# A nanobody against PTS fructose transporter subunit IIB

The target was PTS fructose transporter subunit IIB from the Terrabacteria group.

Target sequence: MKIVAITSCATGIAHTYMAAEAIKKICKQKGHECKVEMQGALGIEDKLKDVDIKEADIIVFANDVGISKIERFDAYKDKIRKLTPHAVIQNPSIIFEE

Starting nanobody, numbered sequentially rather than by an antibody scheme: EVQLVESGGGVVQPGGSLRLSCAASGFNFRLLYLYWYRQAAGIERELIAAIVLTGSTRYVDSVKGRFTISRDNSENTMYLQMNSLRAEDTGLYYCATEYVGSDLESTFYWGQGTLVTVSS

In silico complex, binder last:
């Protein structure tokens, strides 16, 4: 499968990065392709390309704050899993549930 | 107890350089997210540079290529090397750390700030 994600947290960058790493790790363990855009206090990092979003089987929002440029996902709302950074850090396999 | 002590601020001409230091005590430096923030007059404090737990460095776009964050774990100190300084870099510079506990709750510690003035 192909997984794309957005991670963000309200202050600093710790939970943004921890959630991103948790998602990448579980995807690697399960043999899935994975790209994670981080929207932390330093701005947008590792921005997803339009082709990445289009080809995704699952789109994960692991965010505590609003997602910048969220309109990129308007056509793919049925693929979106809305979670939090804490939940993903504690149990990253929840990205596959629903 | 965790203490953060900043030094190295001052007045410099545009194009000049400064090196800021932040000495940490009272905590294992290897367990911290390490930050430099700055605050210009009338603006919210902004994160400009970070070292994450893996040692990777990250920067806001406005300082990339000009500023370098680093650390010396043996001295429990982090640094900000600021090159090619501009007037818009003027502000209070804060070192900060974030500890994320086993319950995933964050604790922030802040220095008092050191003033950097870039003036012609």
């Amino acid at each position: 499968m192909k997984i794309v994600a957005i991670t963000s947290c309200a202050t600093g960058i710790a939970h943004t990065y921890m959630a991103a790493e948790a998602i990448k790790k579980i995807c690697k363990q399960k043999g899935h392709e994975c790209k994670v855009e981080m929207q932390g206090a330093l701005g947008i990092e590792d921005k997803l390309k339009d082709v990445d979003i289009k080809e995704a089987d699952i789109i994960v929002f692991a965010n505590d704050v609003g997602i910048s440029k969220i309109e990129r996902f308007d056509a793919y709302k049925d693929k979106i899993r809305k979670l939090t950074p804490h939940a993903v850090i504690q149990n990253p396999s929840i990205i596959f549930e629903e | 107890e965790v203490q953060l002590v900043e030094s190295g601020g001052g007045v410099v001409q545009p194009g000049g350089s400064l090196r800021l230091s932040c000495a940490a005590s009272g905590f294992n430096f290897r367990l911290l997210y390490l930050y430099w923030y700055r605050q210009a007059a009338g603006i919210e404090r902004e994160l400009i540079a970070a070292i994450v737990l893996t040692g990777s460095t990250r920067y806001v776009d406005s300082v990339k290529g000009r500023f370098t964050i680093s650390r010396d774990n043996s001295e429990n100190t982090m640094y900000l090397q600021m090159n090619s300084l501009r007037a818009e870099d003027t502000g209070l510079y804060y070192c900060a750390t974030e500890y994320v506990g086993s319950d995933l709750e964050s604790t922030f510690y802040w220095g008092q700030g050191t003033l950097v003035t870039v003036s012609s």

All structures and binding outcomes here were predicted by computer, not measured.

## The CDR2 flank and the face of CDR1

The first mutant, S56R in CDR2, scored about level with the starting design. Ser56 had made no lasting contact, whereas Arg56 formed salt bridges with the target's Glu45 and Asp46. It also came near the target's like-charged Lys24, and the binder's Leu47, Ala50 and Arg58 each lost some packing. Gains and costs may have cancelled, and the starting design remained the incumbent, the best design so far.

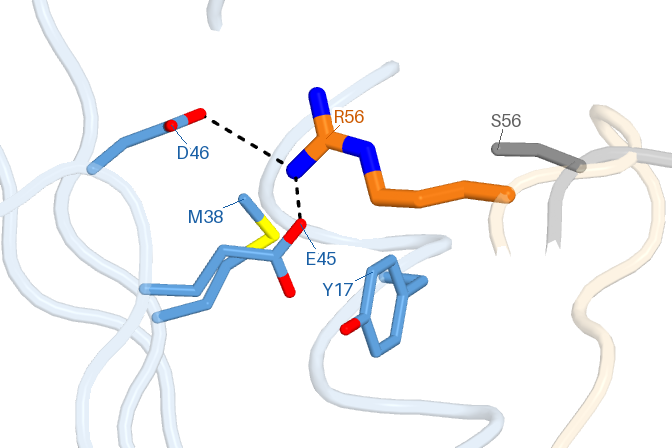
S56R, with the old side chain in gray, the new one in orange, and target residues Tyr17, Met38, Glu45 and Asp46 in blue. In every panel, a dashed line is a polar contact in that particular model; the text follows the consensus of the predictions, so the two can differ.

Y33I, in CDR1, was predicted to diminish binding and was dropped. Isoleucine lay against the target's helical Ala14, as tyrosine had, while the binder's Phe108 lost touch with target Gly12. A branched aliphatic side chain may have covered this helix less well than a flat ring.

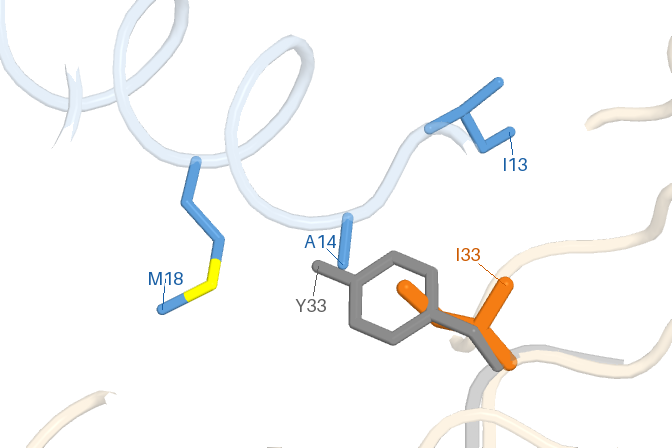
Y33I beside target residues Ile13, Ala14 and Met18.

The CDR2 replacement Y59K left predicted binding about the same. Tyrosine and lysine alike only grazed Leu42 in a target loop. The binder's Arg58 and Val60 settled against that leucine to no evident benefit, and the incumbent stood.

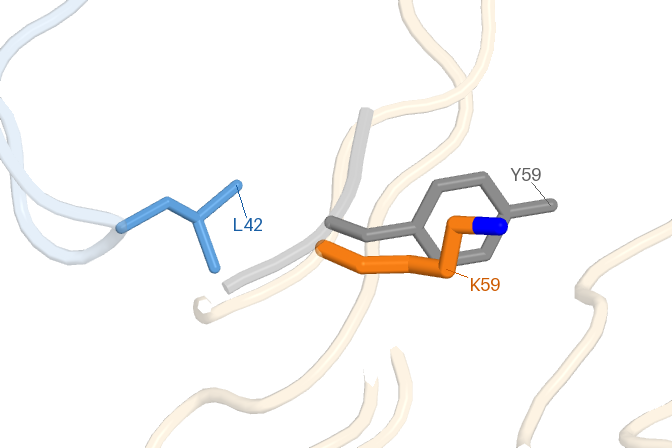
Y59K with target residue Leu42.

Y33F scored above the starting design and became the incumbent. Where Tyr33 had rested on the target's Ala14 alone, Phe33 also reached Tyr17 and Met18, a helical turn further along. Removing the hydroxyl probably let the ring settle into this largely nonpolar patch without burying a polar group. The gain came despite losses nearby, including the hydrogen bond from the binder's Tyr35 to the backbone of target Ile13.

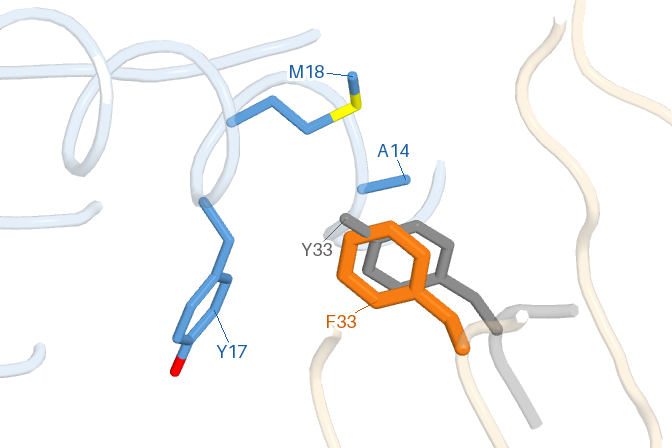
Y33F with target residues Ala14, Tyr17 and Met18.

## The CDR3 rim and the acidic loop

S102P, in CDR3, made no appreciable difference to predicted binding and was not kept. Ser102 had only brushed the target's Gln90, and proline made no persistent contact, so there seemed little to gain or lose.

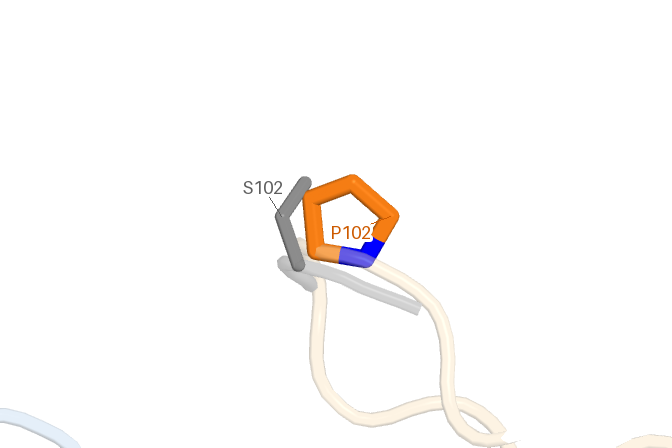
S102P, with no target residue near enough to be drawn.

The double replacement S56R/R58M was predicted to boost binding, and both changes were carried forward. In the incumbent, Arg58 had leaned on the target's Tyr17 and paired with the loop carboxylates of Glu45 and Asp46. Arg56 now took over those salt bridges, though it lay near target Lys24, while Met58 lay against target Met38 and Glu45. Elsewhere, the binder's Ala50 regained contact with target Ile13, and its Thr54 and Leu104 backbone formed hydrogen bonds to target Tyr17 and His86, respectively.

S56R had been neutral beside Arg58, which suggested a division of labor: one arginine sufficed for the acidic pair, leaving position 58 free to supply nonpolar surface. This mutant alone could not apportion the credit.

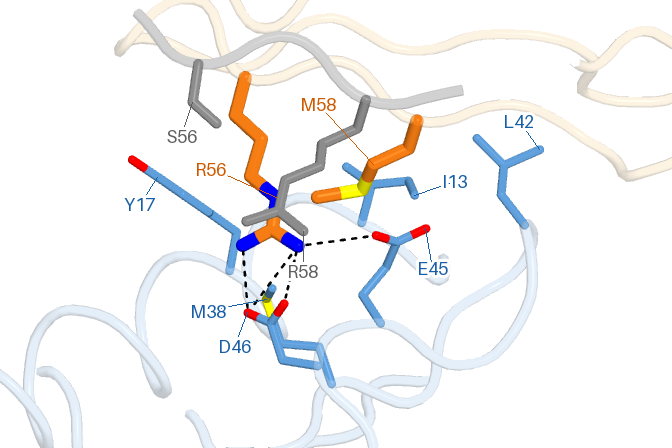
S56R/R58M among target residues Ile13, Tyr17, Met38, Leu42, Glu45 and Asp46.

## Around the target helix bearing Ala14

F33Y/T54F scored below the incumbent and was set aside. The restored Tyr33 touched only Ala14 of the target, giving up Tyr17 and Met18. In CDR2, Phe54 exchanged threonine's hydrogen bond to target Tyr17 for contact with Glu21. The retreat at position 33 matched the earlier comparison of the two rings, but either replacement could have contributed to the loss.

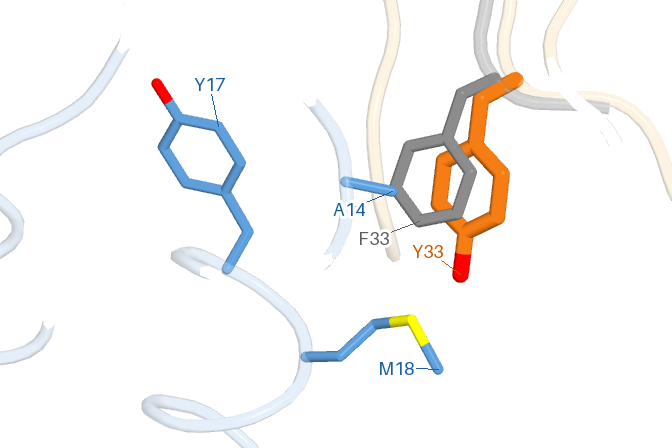
The F33Y replacement with target residues Ala14, Tyr17 and Met18.

For Y59T/E98M, the prediction was greatly diminished binding, and the incumbent was retained. Previously, Tyr59 had just skimmed the target's Leu42, and Glu98 in CDR3 had sat against target Ala14. The mutant could not be placed reliably on the target, so its contacts offered no explanation. The tolerance of position 59 for lysine cast suspicion on the loss of glutamate, although E98M was never tried alone.

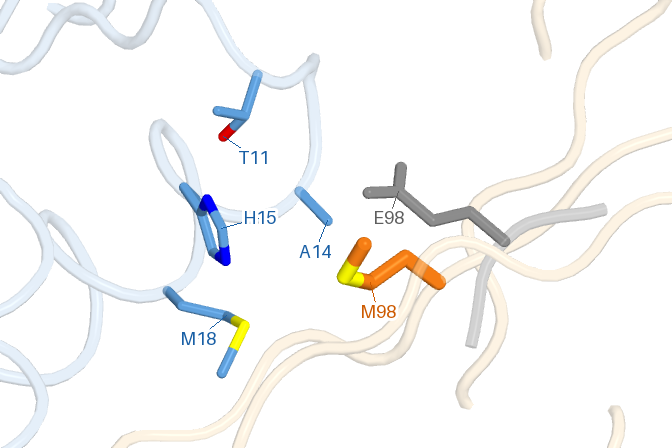
The E98M replacement with target residues Thr11, Ala14, His15 and Met18.

Y99L, at the next CDR3 position, scored on a par with the incumbent and was not adopted. Neither side chain engaged the target consistently, and the aromatic ring appeared dispensable.

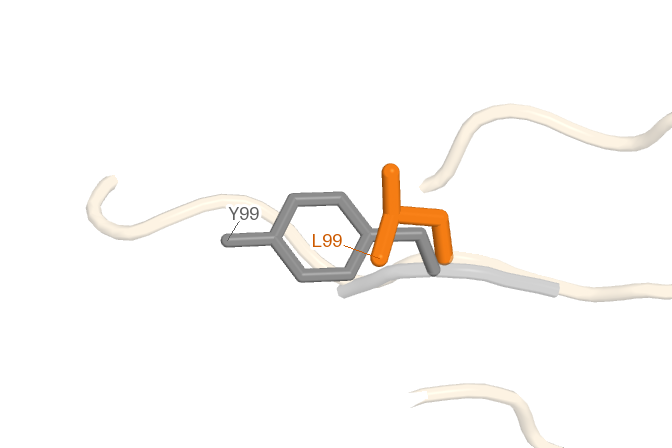
Y99L, with no target residue within drawing range.

Predicted binding was essentially unchanged by L34I in CDR1, so leucine stayed. Although this residue lay between the binder's contacting Phe33 and Tyr35, neither isomer held a contact of its own. The binder's Ala50 parted from target Ile13 and its Leu104 lost the hydrogen bond to target His86, suggesting that neither interaction was essential.

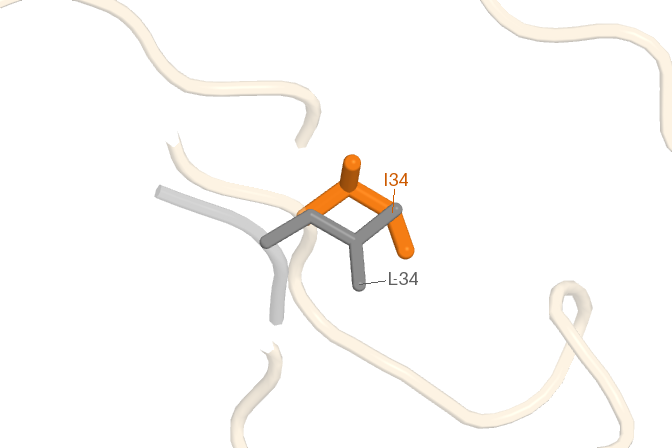
L34I, with no target residue close enough to appear.

The CDR2 mutant V52L scored below the incumbent and was rejected. Leucine met the target's Tyr17 just as valine had, but the binder's Met58 came away from target Met38, and the same Ala50 and Leu104 interactions lapsed as with L34I. The longer side chain may have crowded a snug site, though the contacts alone did not establish the cause.

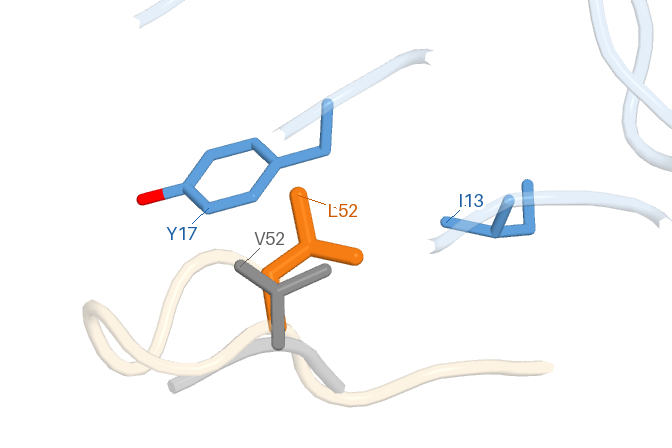
V52L beside target residues Ile13 and Tyr17.

With N28T, early in CDR1, the design scored much like the incumbent, which stayed in place. Neither of these small polar residues had a stable partner on the target.

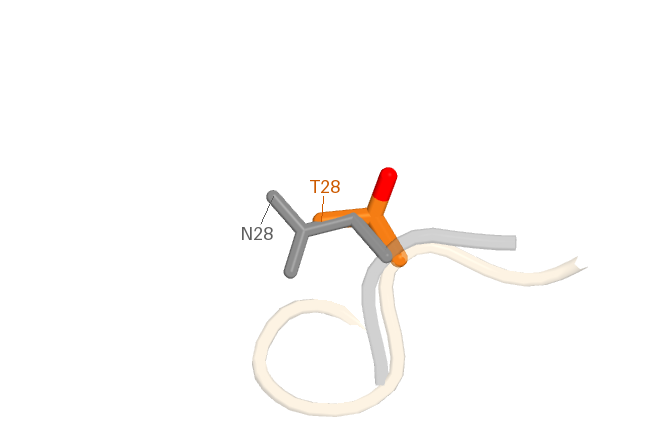
N28T, with no target residue near enough to show.

F33G was predicted to diminish binding sharply and was discarded. Phenylalanine had spanned the target's Ala14, Tyr17 and Met18, and glycine, lacking a side chain, kept none of these contacts. The change presumably left a gap over the nonpolar face of the helix, and may also have loosened the binder's backbone.

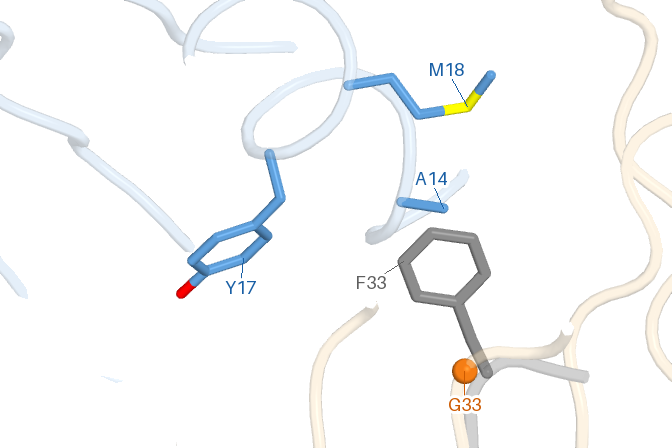
F33G with target residues Ala14, Tyr17 and Met18.

V52K scored far below the incumbent, and valine was retained. Lysine gave up valine's contact with the target's Tyr17, lying along Ile13 and forming a salt bridge with Glu45 instead. Meanwhile, the binder's Phe33 lost target Met18, and its Thr54 lost the hydrogen bond to target Tyr17. A charge is costly to strip of water, and pairing with a glutamate already served by the binder's Arg56 probably repaid little of that cost. Together with V52L, this suggested a site suited to a compact nonpolar residue.

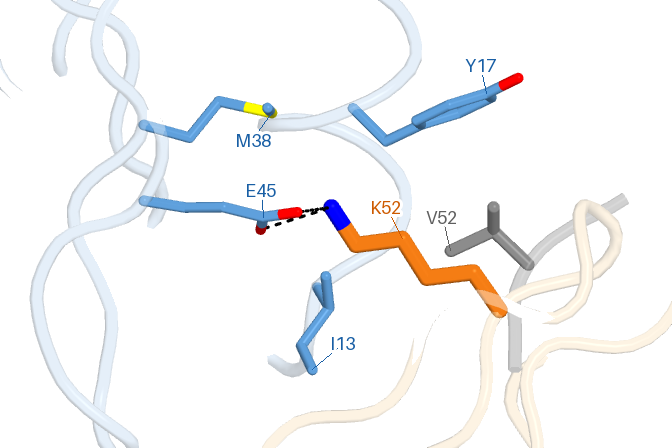
V52K among target residues Ile13, Tyr17, Met38 and Glu45.

The CDR1 replacement L32P was predicted to boost binding, and this mutant became the incumbent. Neither leucine nor proline was in sustained contact with the target. The binder's Glu98 gained a hydrogen bond to the backbone of target Ala14, while its Thr54 and Met58 lost their links to target Tyr17 and Met38, respectively. These shifts did not explain the gain, since the same Glu98 bond had appeared in poorer mutants. Proline restricts the backbone, and it may have steadied CDR1 in a shape that presented the adjacent Phe33 well.

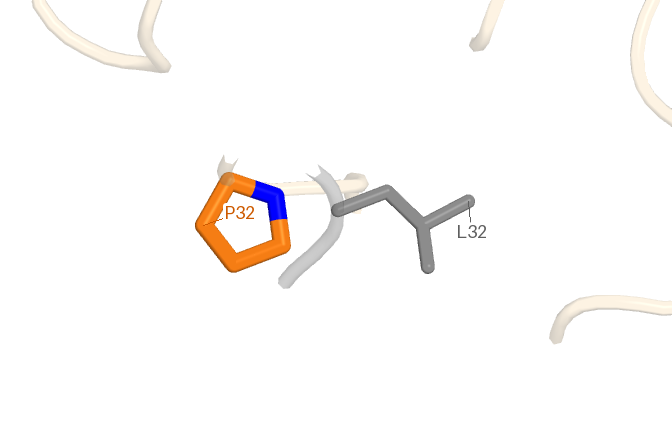
L32P, with no target residue close enough to be drawn.

## The CDR3 and CDR2 sides of the interface

L104T, in CDR3, scored about even with the incumbent and was not taken up. Threonine preserved leucine's backbone hydrogen bond to the target's His15 and its packing against His86, Ile89 and Gln90 on another helix. It also added a hydrogen bond to that His86, which may merely have replaced bonds to water.

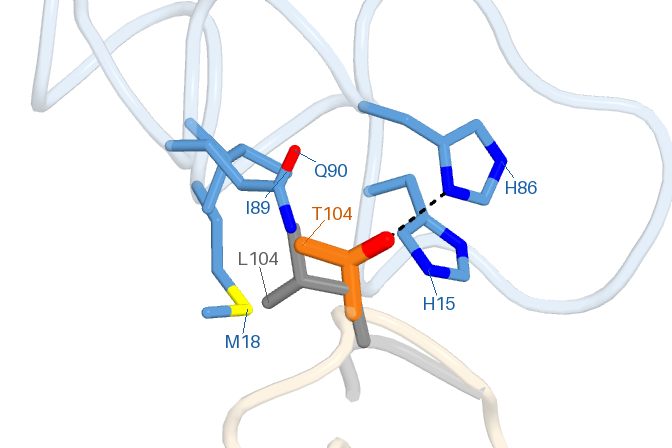
L104T with target residues His15, Met18, His86, Ile89 and Gln90.

The reversion R56S was predicted to diminish binding, so arginine stayed. Serine gave up the salt bridges to the target's Glu45 and Asp46 and made only glancing contact with Tyr17. The return of the hydrogen bond from the binder's Thr54 to that tyrosine did not compensate. This mutant isolated the value of Arg56, which had added nothing beside Arg58 but mattered beside Met58, probably because it was now the acidic pair's only charged partner.

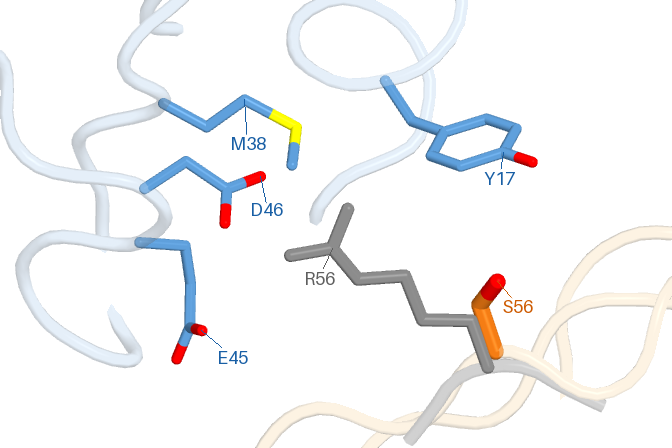
R56S with target residues Tyr17, Met38, Glu45 and Asp46.

V100W, in CDR3, scored far below the incumbent and was not retained. Valine had rested on the target's Met18, and tryptophan touched both Met18 and Ala14. However, the binder's Tyr35 lost contact with target Gly12, and its Glu98 lost the hydrogen bond to the backbone of target Ala14. The bulky indole may have wedged the neighboring surfaces apart.

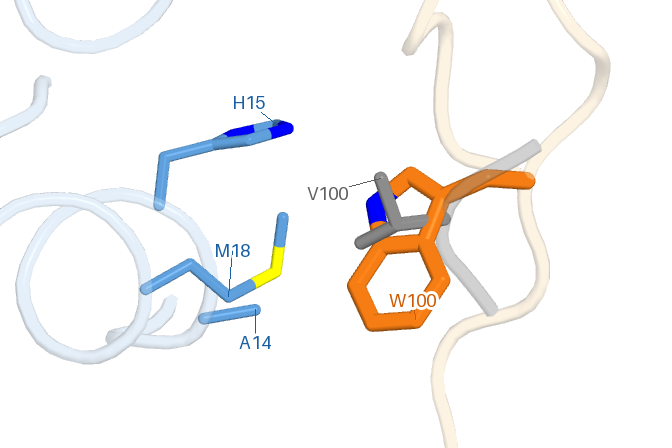
V100W beside target residues Ala14, His15 and Met18.

## The interface as a whole

The best design carried L32P/Y33F/S56R/R58M. It scored far above the starting nanobody, and its interface was modelled with confidence.

Final sequence: EVQLVESGGGVVQPGGSLRLSCAASGFNFRLPFLYWYRQAAGIERELIAAIVLTGRTMYVDSVKGRFTISRDNSENTMYLQMNSLRAEDTGLYYCATEYVGSDLESTFYWGQGTLVTVSS

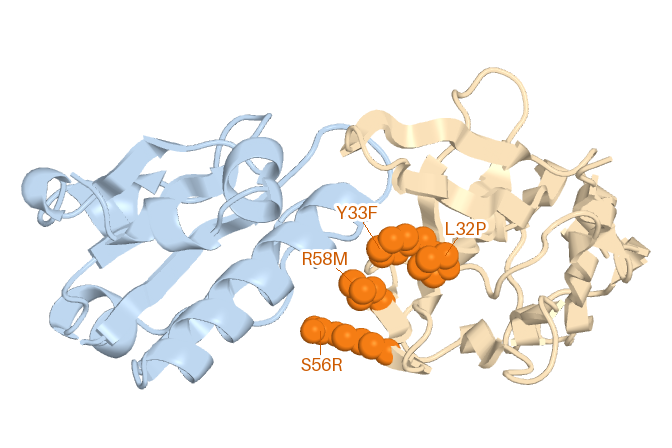
The final complex, with the target in pale blue, the binder in pale orange, and the side chains of L32P/Y33F/S56R/R58M as orange spheres.

The predictions favored a closely fitted nonpolar surface over the target's Ile13, Ala14, Tyr17 and Met18. On the binder, this meant phenylalanine at position 33, proline before it, and compact valines at 52 and 100. The binder's Tyr35 and Glu98 supplied hydrogen bonds to the target backbone there, and its Leu47, Ala50 and Phe108 covered the adjoining loops, although none of these was varied alone.

At the target's Glu45 and Asp46, the favored arrangement was an arginine at binder position 56 with methionine at 58. Binder position 104 accepted leucine or threonine, and positions 28, 34, 59, 99 and 102 were indifferent to the single replacements tried. For predicted binding, the changes to avoid were removing or hydroxylating the ring at 33, adding length or charge at 52, placing a bulky ring at 100, leaving the acidic loop without an arginine and, less certainly, replacing the binder's Glu98.